Student: This site on the DUF1330 domain-containing protein from Exophiala mixes oily side chains, charged ones and exposed backbone. How can a minibinder cover the nonpolar surface while satisfying the polar groups?

The target is: MAADGQCVLGDLEAASKRIPVNKPYIMMNMMNFRPLAQYAPDFEGFKSTSLSGLEAYTIYRDEFIKRAHELGVKSPEVIFLGRANTNLISGLHEGESWDLIVMVRFNSFASFRSVLEDPVYKKSIAPHRVAGTRDFRSFAVTEN

The starting binder is: SKEEKAKKYHKRFTKALLELIEIYVSDPTEESDKRAKELKKIMKKYRKLVLDNGGDDPNTFFI

Structure prediction before any mutation:
């Protein structure tokens, strides 16, 4: 299913209970892209070993935006996009490396969650993210 | 039409965004730093054009 299984969505219901509803929901993503996208052999979507990981992720972003709009979810605003030059403090796993950090402000977690739980997302959209990213972290963040 | 213009400008924004991210995932050089500044201006221009033509804000990401 997922290329390495370690970059999958967690329990969204449990997450919803930990995300304050009275503050803006800010998503912070850390991404490390594969040099070449790696799709599962049985994925019927676009399967090209010549796609870079970033190109696959761009397909993911475009398809996510399209589906979100079909479900009535407004596009959130990127509030930070930056190069991840280096880790000043590294995690416990050898070879941890990040390429890009993005922070995005959403109206609510609930509307975002509805896209993530949609069967079209799981079947047709999420595979592009898995194919394009070697490592991925997403955090629900609030600002005082 | 406004709709066709918005779609065209959205694609131009996305192309610029992809190039900017490719610069960010590569080692910085004087040339790539200069290009990144240019791409940010291009993105700002096309974001405005999309919005002026009733399109959805292209300056977005999801998980």

Tutor: It approaches with two helices and a tail loop, and we can compare swaps in each. All structures and binding effects here are computed, not measured.

Student: What is your best estimate: does T60S strengthen, weaken or preserve binding?

Tutor: It weakens it, by this estimate. In the binder's tail, T60 touches target I65, S75 and P76 and hydrogen-bonds to the P76 backbone. Serine gives no reliable pose. It keeps the hydroxyl, so threonine's methyl probably matters.

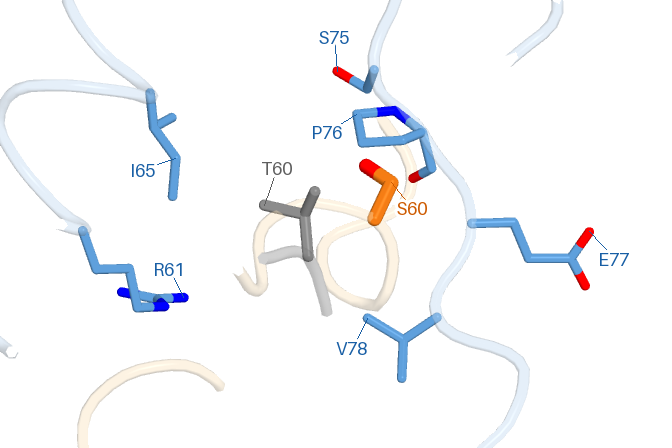
T60S beside target R61, I65, S75 and P76, with the old side chain gray, the new orange and target residues blue. The close-ups each come from a single predicted structure, whose polar contacts are dashed; the text follows the consensus of the predictions, so the two can differ.

Student: Is F62P a poorer binder than the best design so far?

Tutor: No, it is predicted to be about equivalent, so we keep the start. Proline gives up phenylalanine's contacts with target I65, A68, P76, F106 and F112, but meets Y60 and R61 and adds a backbone hydrogen bond to N29, perhaps compensating.

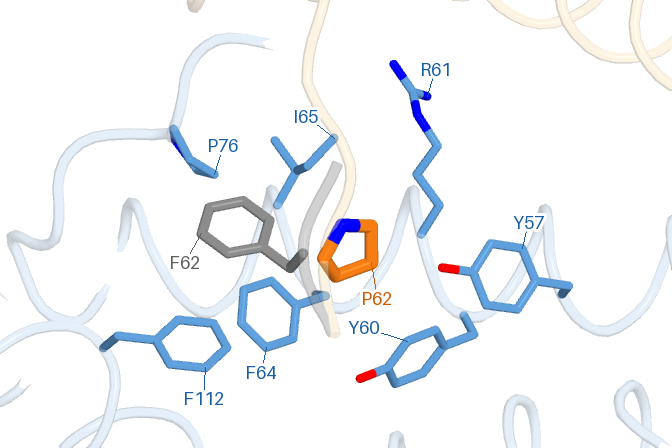
F62P among target Y60, R61, F64 and F112.

Student: How does F62Q alter recognition of the target?

Tutor: Predicted recognition worsens, and the binder's placement becomes uncertain. A polar amide probably suits the oily surroundings of target F64 and F106 poorly.

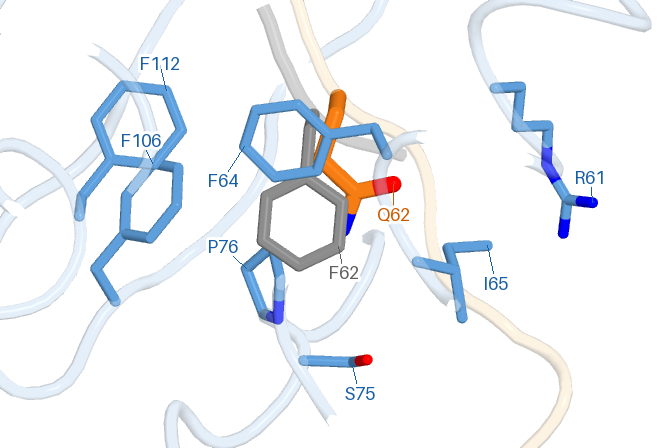
F62Q near target F64, F106 and F112.

Student: Up, down or flat: how does D56Y affect binding?

Tutor: Flat, as modelled, so it isn't kept. The binder's loop aspartate only grazes target H69, whereas tyrosine lies against I65, K66 and H69. Losing a salt bridge to target E77 and a backbone hydrogen bond to V78 may offset that.

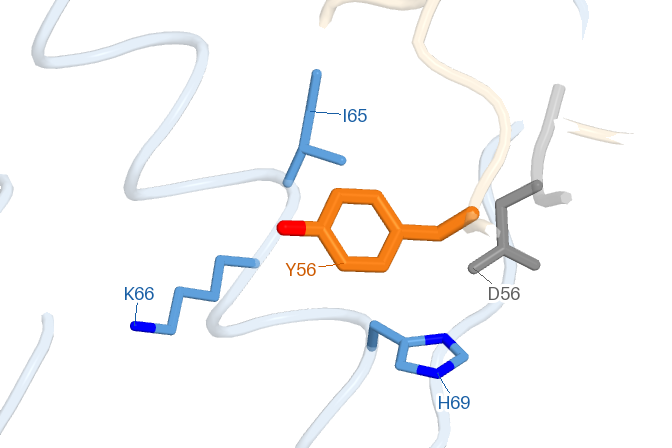
D56Y beside target I65, K66 and H69.

Student: Does T60A+F62P strengthen, weaken or preserve binding?

Tutor: It weakens predicted binding, leaving no dependable pose. F62P alone is neutral, so suspicion falls on alanine, which lacks threonine's hydroxyl and its reach toward target I65.

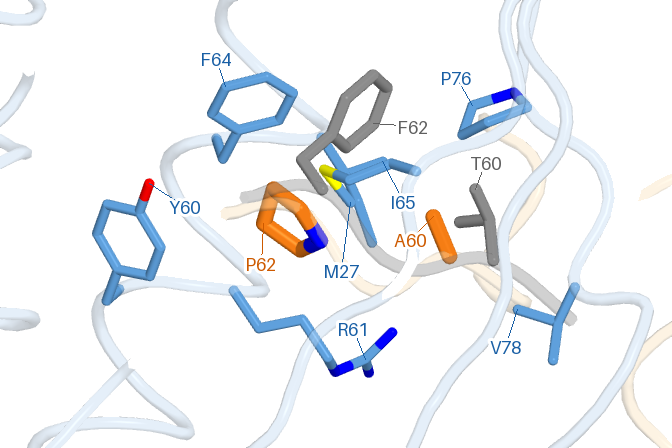
T60A+F62P near target R61, F64, I65 and P76.

Student: Is F13L a poorer binder?

Tutor: Yes, poorer in the prediction, with no settled placement. F13, in the binder's first helix, only brushes target R61, so the contacts don't explain this.

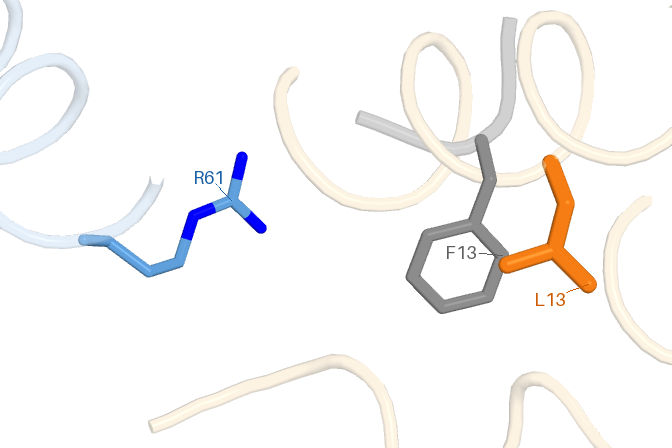
F13L beside target R61.

Student: How does L18D+I63G alter recognition?

Tutor: Modelled recognition improves, making this the best design so far. Binder position 18, in the first helix, trades contact with target L54 for a salt bridge to R61. At the tail's tip, glycine sheds isoleucine's contacts, including target M27, F64 and F112, but keeps the backbone hydrogen bond to Y60. Either swap could be responsible.

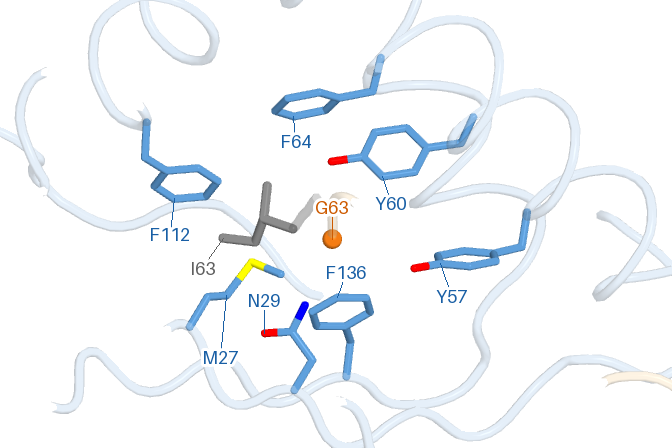
I63G among target M27, Y60, F64 and F112.

Student: Up, down or flat for G63E on that design?

Tutor: Far down, by prediction. Glutamate presses against target M27, N29, M31, Y57 and F136, where glycine offers just a backbone hydrogen bond to Y60. Burying charge in such mostly nonpolar surroundings is probably costly.

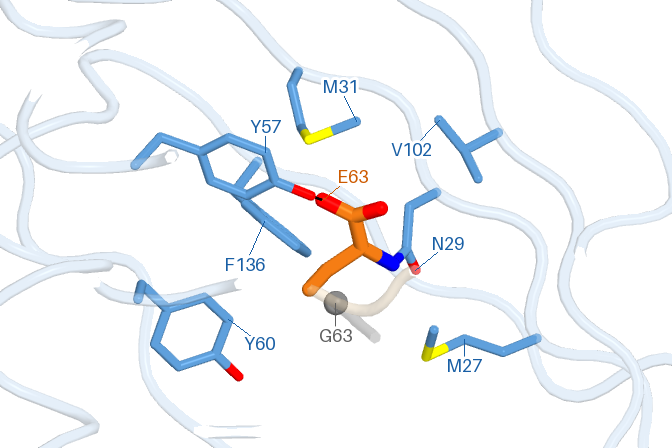
G63E among target M27, N29, M31 and F136.

Student: What is your estimate for I21L+F61L?

Tutor: Binding is preserved, by this estimate, and neither swap is kept. Binder L21, in the first helix, adds target L81 and L100 to its L54 contact. In the tail, binder L61 retains target Y57, R61 and V102 but loses V78. Gain and loss may cancel.

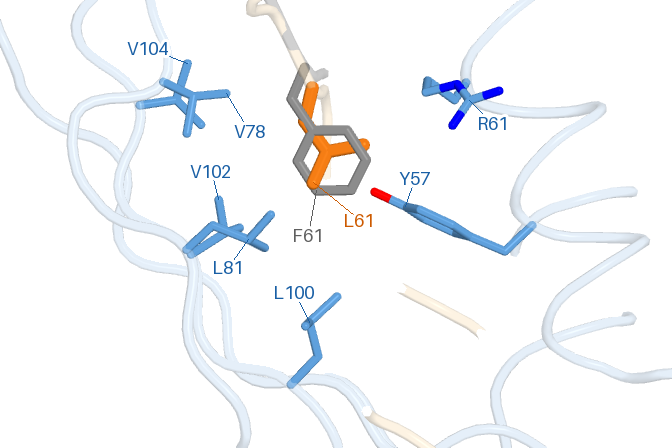
F61L near target Y57, R61, V78 and V102.

Student: Is F62P a poorer binder now that the design carries L18D+I63G?

Tutor: No, it is predicted to bind better and becomes the best design so far. Proline keeps target F64 and exchanges I65, A68, P76 and F106 for Y57, Y60 and R61. Its ring may steady a tail that now ends in flexible glycine, which could explain why the same swap is neutral in the starting binder.

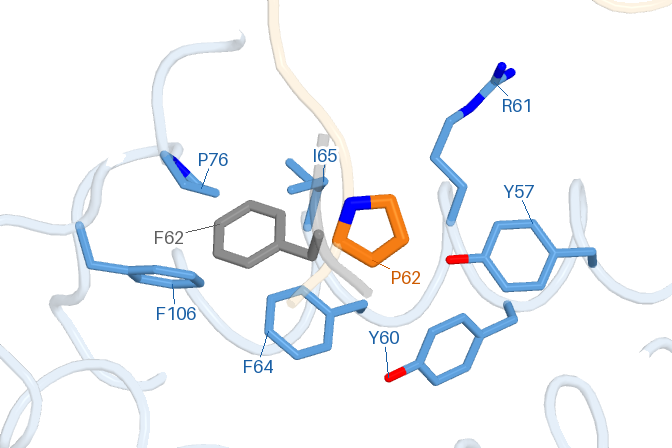
F62P beside target Y57, Y60, R61 and F64.

Student: How does R47L+P62I alter recognition?

Tutor: Predicted recognition worsens greatly, with no trustworthy pose. Leucine in the binder's second helix cannot form arginine's salt bridge to target E77, and isoleucine removes the proline ring beside target Y57 and F64. Their shares of the loss are unclear.

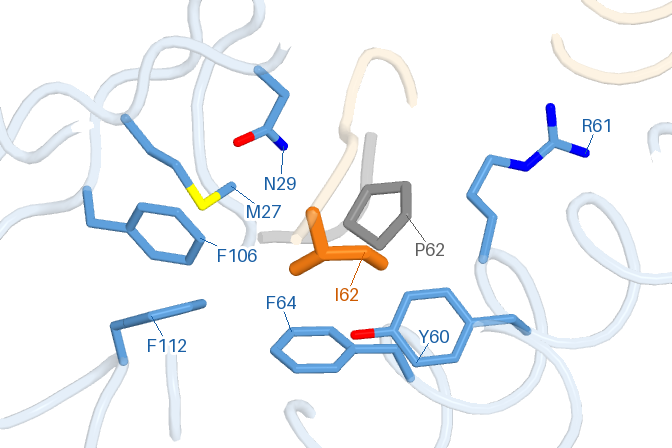
P62I near target Y60, R61 and F64.

Student: Up, down or flat for I21M+F61M?

Tutor: Up, as computed, and this is now the best design so far. Binder M21 keeps target L54 and adds L100, while binder M61 exchanges target M31 for V78. Flexible methionines may fit these surfaces better, though neither earns separate credit. The gain comes despite binder E22 approaching the like charge of target E55.

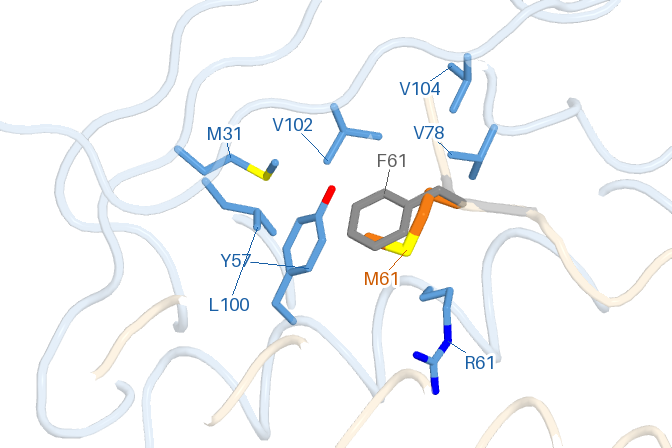
F61M among target M31, Y57, V78 and V102.

Student: Does T60M strengthen, weaken or preserve binding?

Tutor: It weakens it sharply, by this prediction. Methionine touches target I65, H69 and P76 but loses threonine's hydrogen bond to the P76 backbone. Taken with serine and alanine, this suggests the position needs both a hydroxyl and a compact branch.

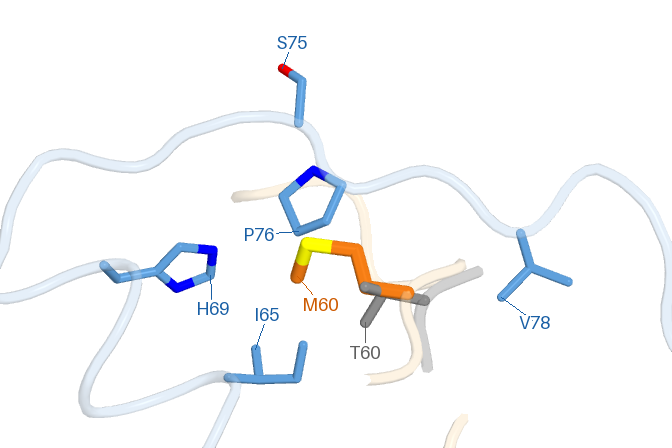
T60M beside target I65, H69 and P76.

Student: Is R47A a poorer binder than the best design so far?

Tutor: Yes, it is expected to be poorer. The salt bridge to target E77 disappears, as does a hydrogen bond from binder N59 to the target's V78 backbone. The charge pair may help position the tail.

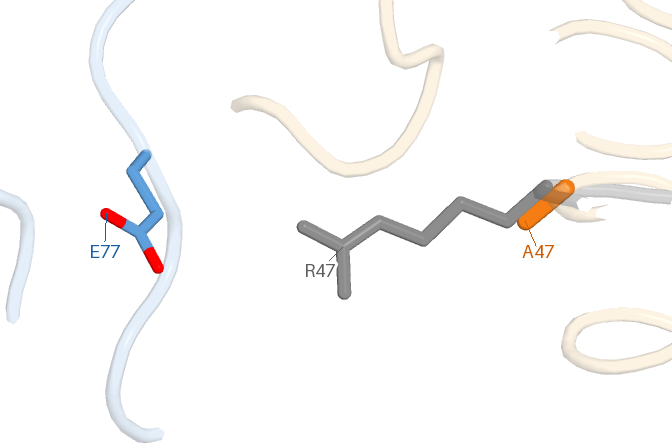
R47A opposite target E77.

Student: How does Y24F+R47A alter recognition?

Tutor: Modelled recognition worsens. The bridge to target E77 is again missing, and binder F24, in the first helix, keeps target G82, R83 and L100 but loses L81. R47A is unfavorable alone, so this says little about tyrosine's hydroxyl.

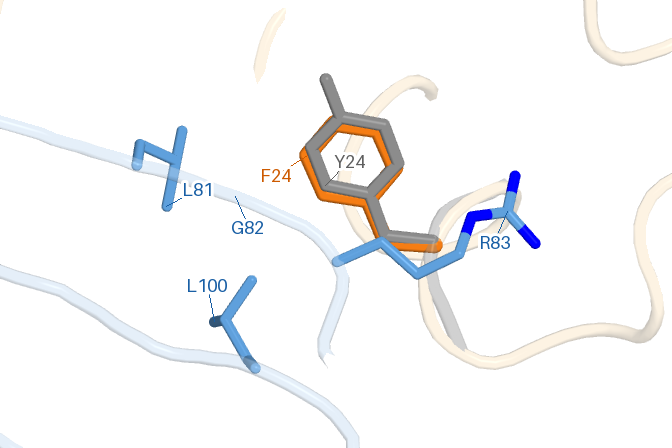
Y24F beside target L81, G82, R83 and L100.

Student: Up, down or flat for L20A+I23T?

Tutor: Down, by prediction. In the binder's first helix, position 20 loses a faint touch on target L81, while position 23 keeps its backbone hydrogen bond to target R83. Binder M21 also loses target L100, so the original pair may support its neighbor indirectly.

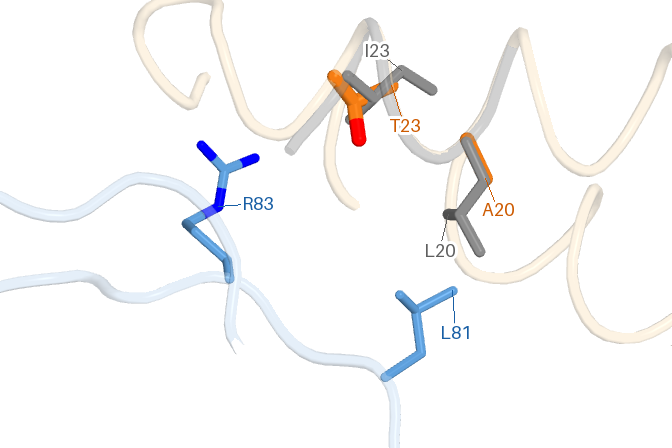
L20A+I23T near target L81 and R83.

Student: What is your estimate for M21Q+T60M?

Tutor: Predicted binding is much weaker. Binder Q21 gives up target L100 and hydrogen-bonds to T58 and R61. Binder M60 again lacks the bond to the target's P76 backbone, and the E77 salt bridge goes too. T60M alone is very damaging, so glutamine's effect is uncertain.

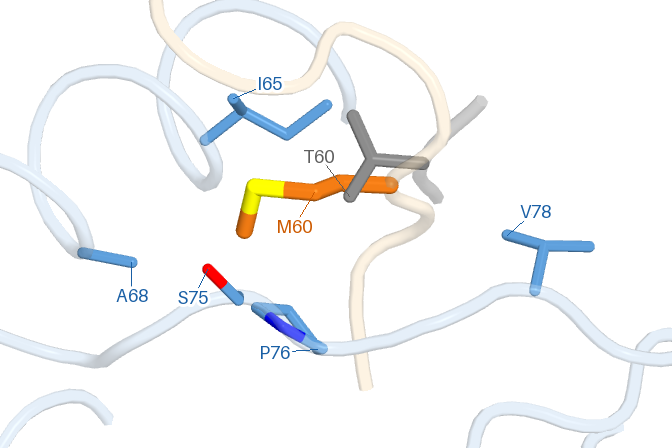
T60M among target I65, S75 and P76.

Student: Which design comes out best overall?

Tutor: The one carrying L18D+I21M+F61M+F62P+I63G. It is predicted to bind far better than the start, with a confidently modelled interface.

Its sequence is: SKEEKAKKYHKRFTKALDELMEIYVSDPTEESDKRAKELKKIMKKYRKLVLDNGGDDPNTMPG

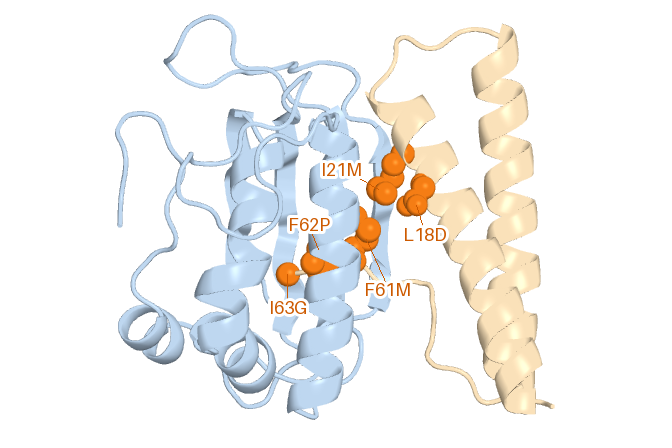
The final complex, with the target pale blue, the binder pale orange and side chains that differ from the start as orange spheres.

Student: So what does this target want from a binder?

Tutor: In the tail, the predictions favor threonine at 60 against the target's P76 backbone, a nonpolar side chain at 61 against target Y57 and V102, and a compact proline and glycine ending at 62 and 63.

On the helices, they favor binder R47 opposite target E77 and binder D18 opposite target R61, with binder M21, Y24 and V25 covering the oily surface around target L54, L81 and L100. The support for binder D18 and G63 comes as a pair, as does that for the two methionines.

They disfavor shrinking or enlarging binder T60, glutamine at 62, glutamate at 63 and losing the arginine at 47. They also caution against trimming binder residues such as F13 just because they make little contact.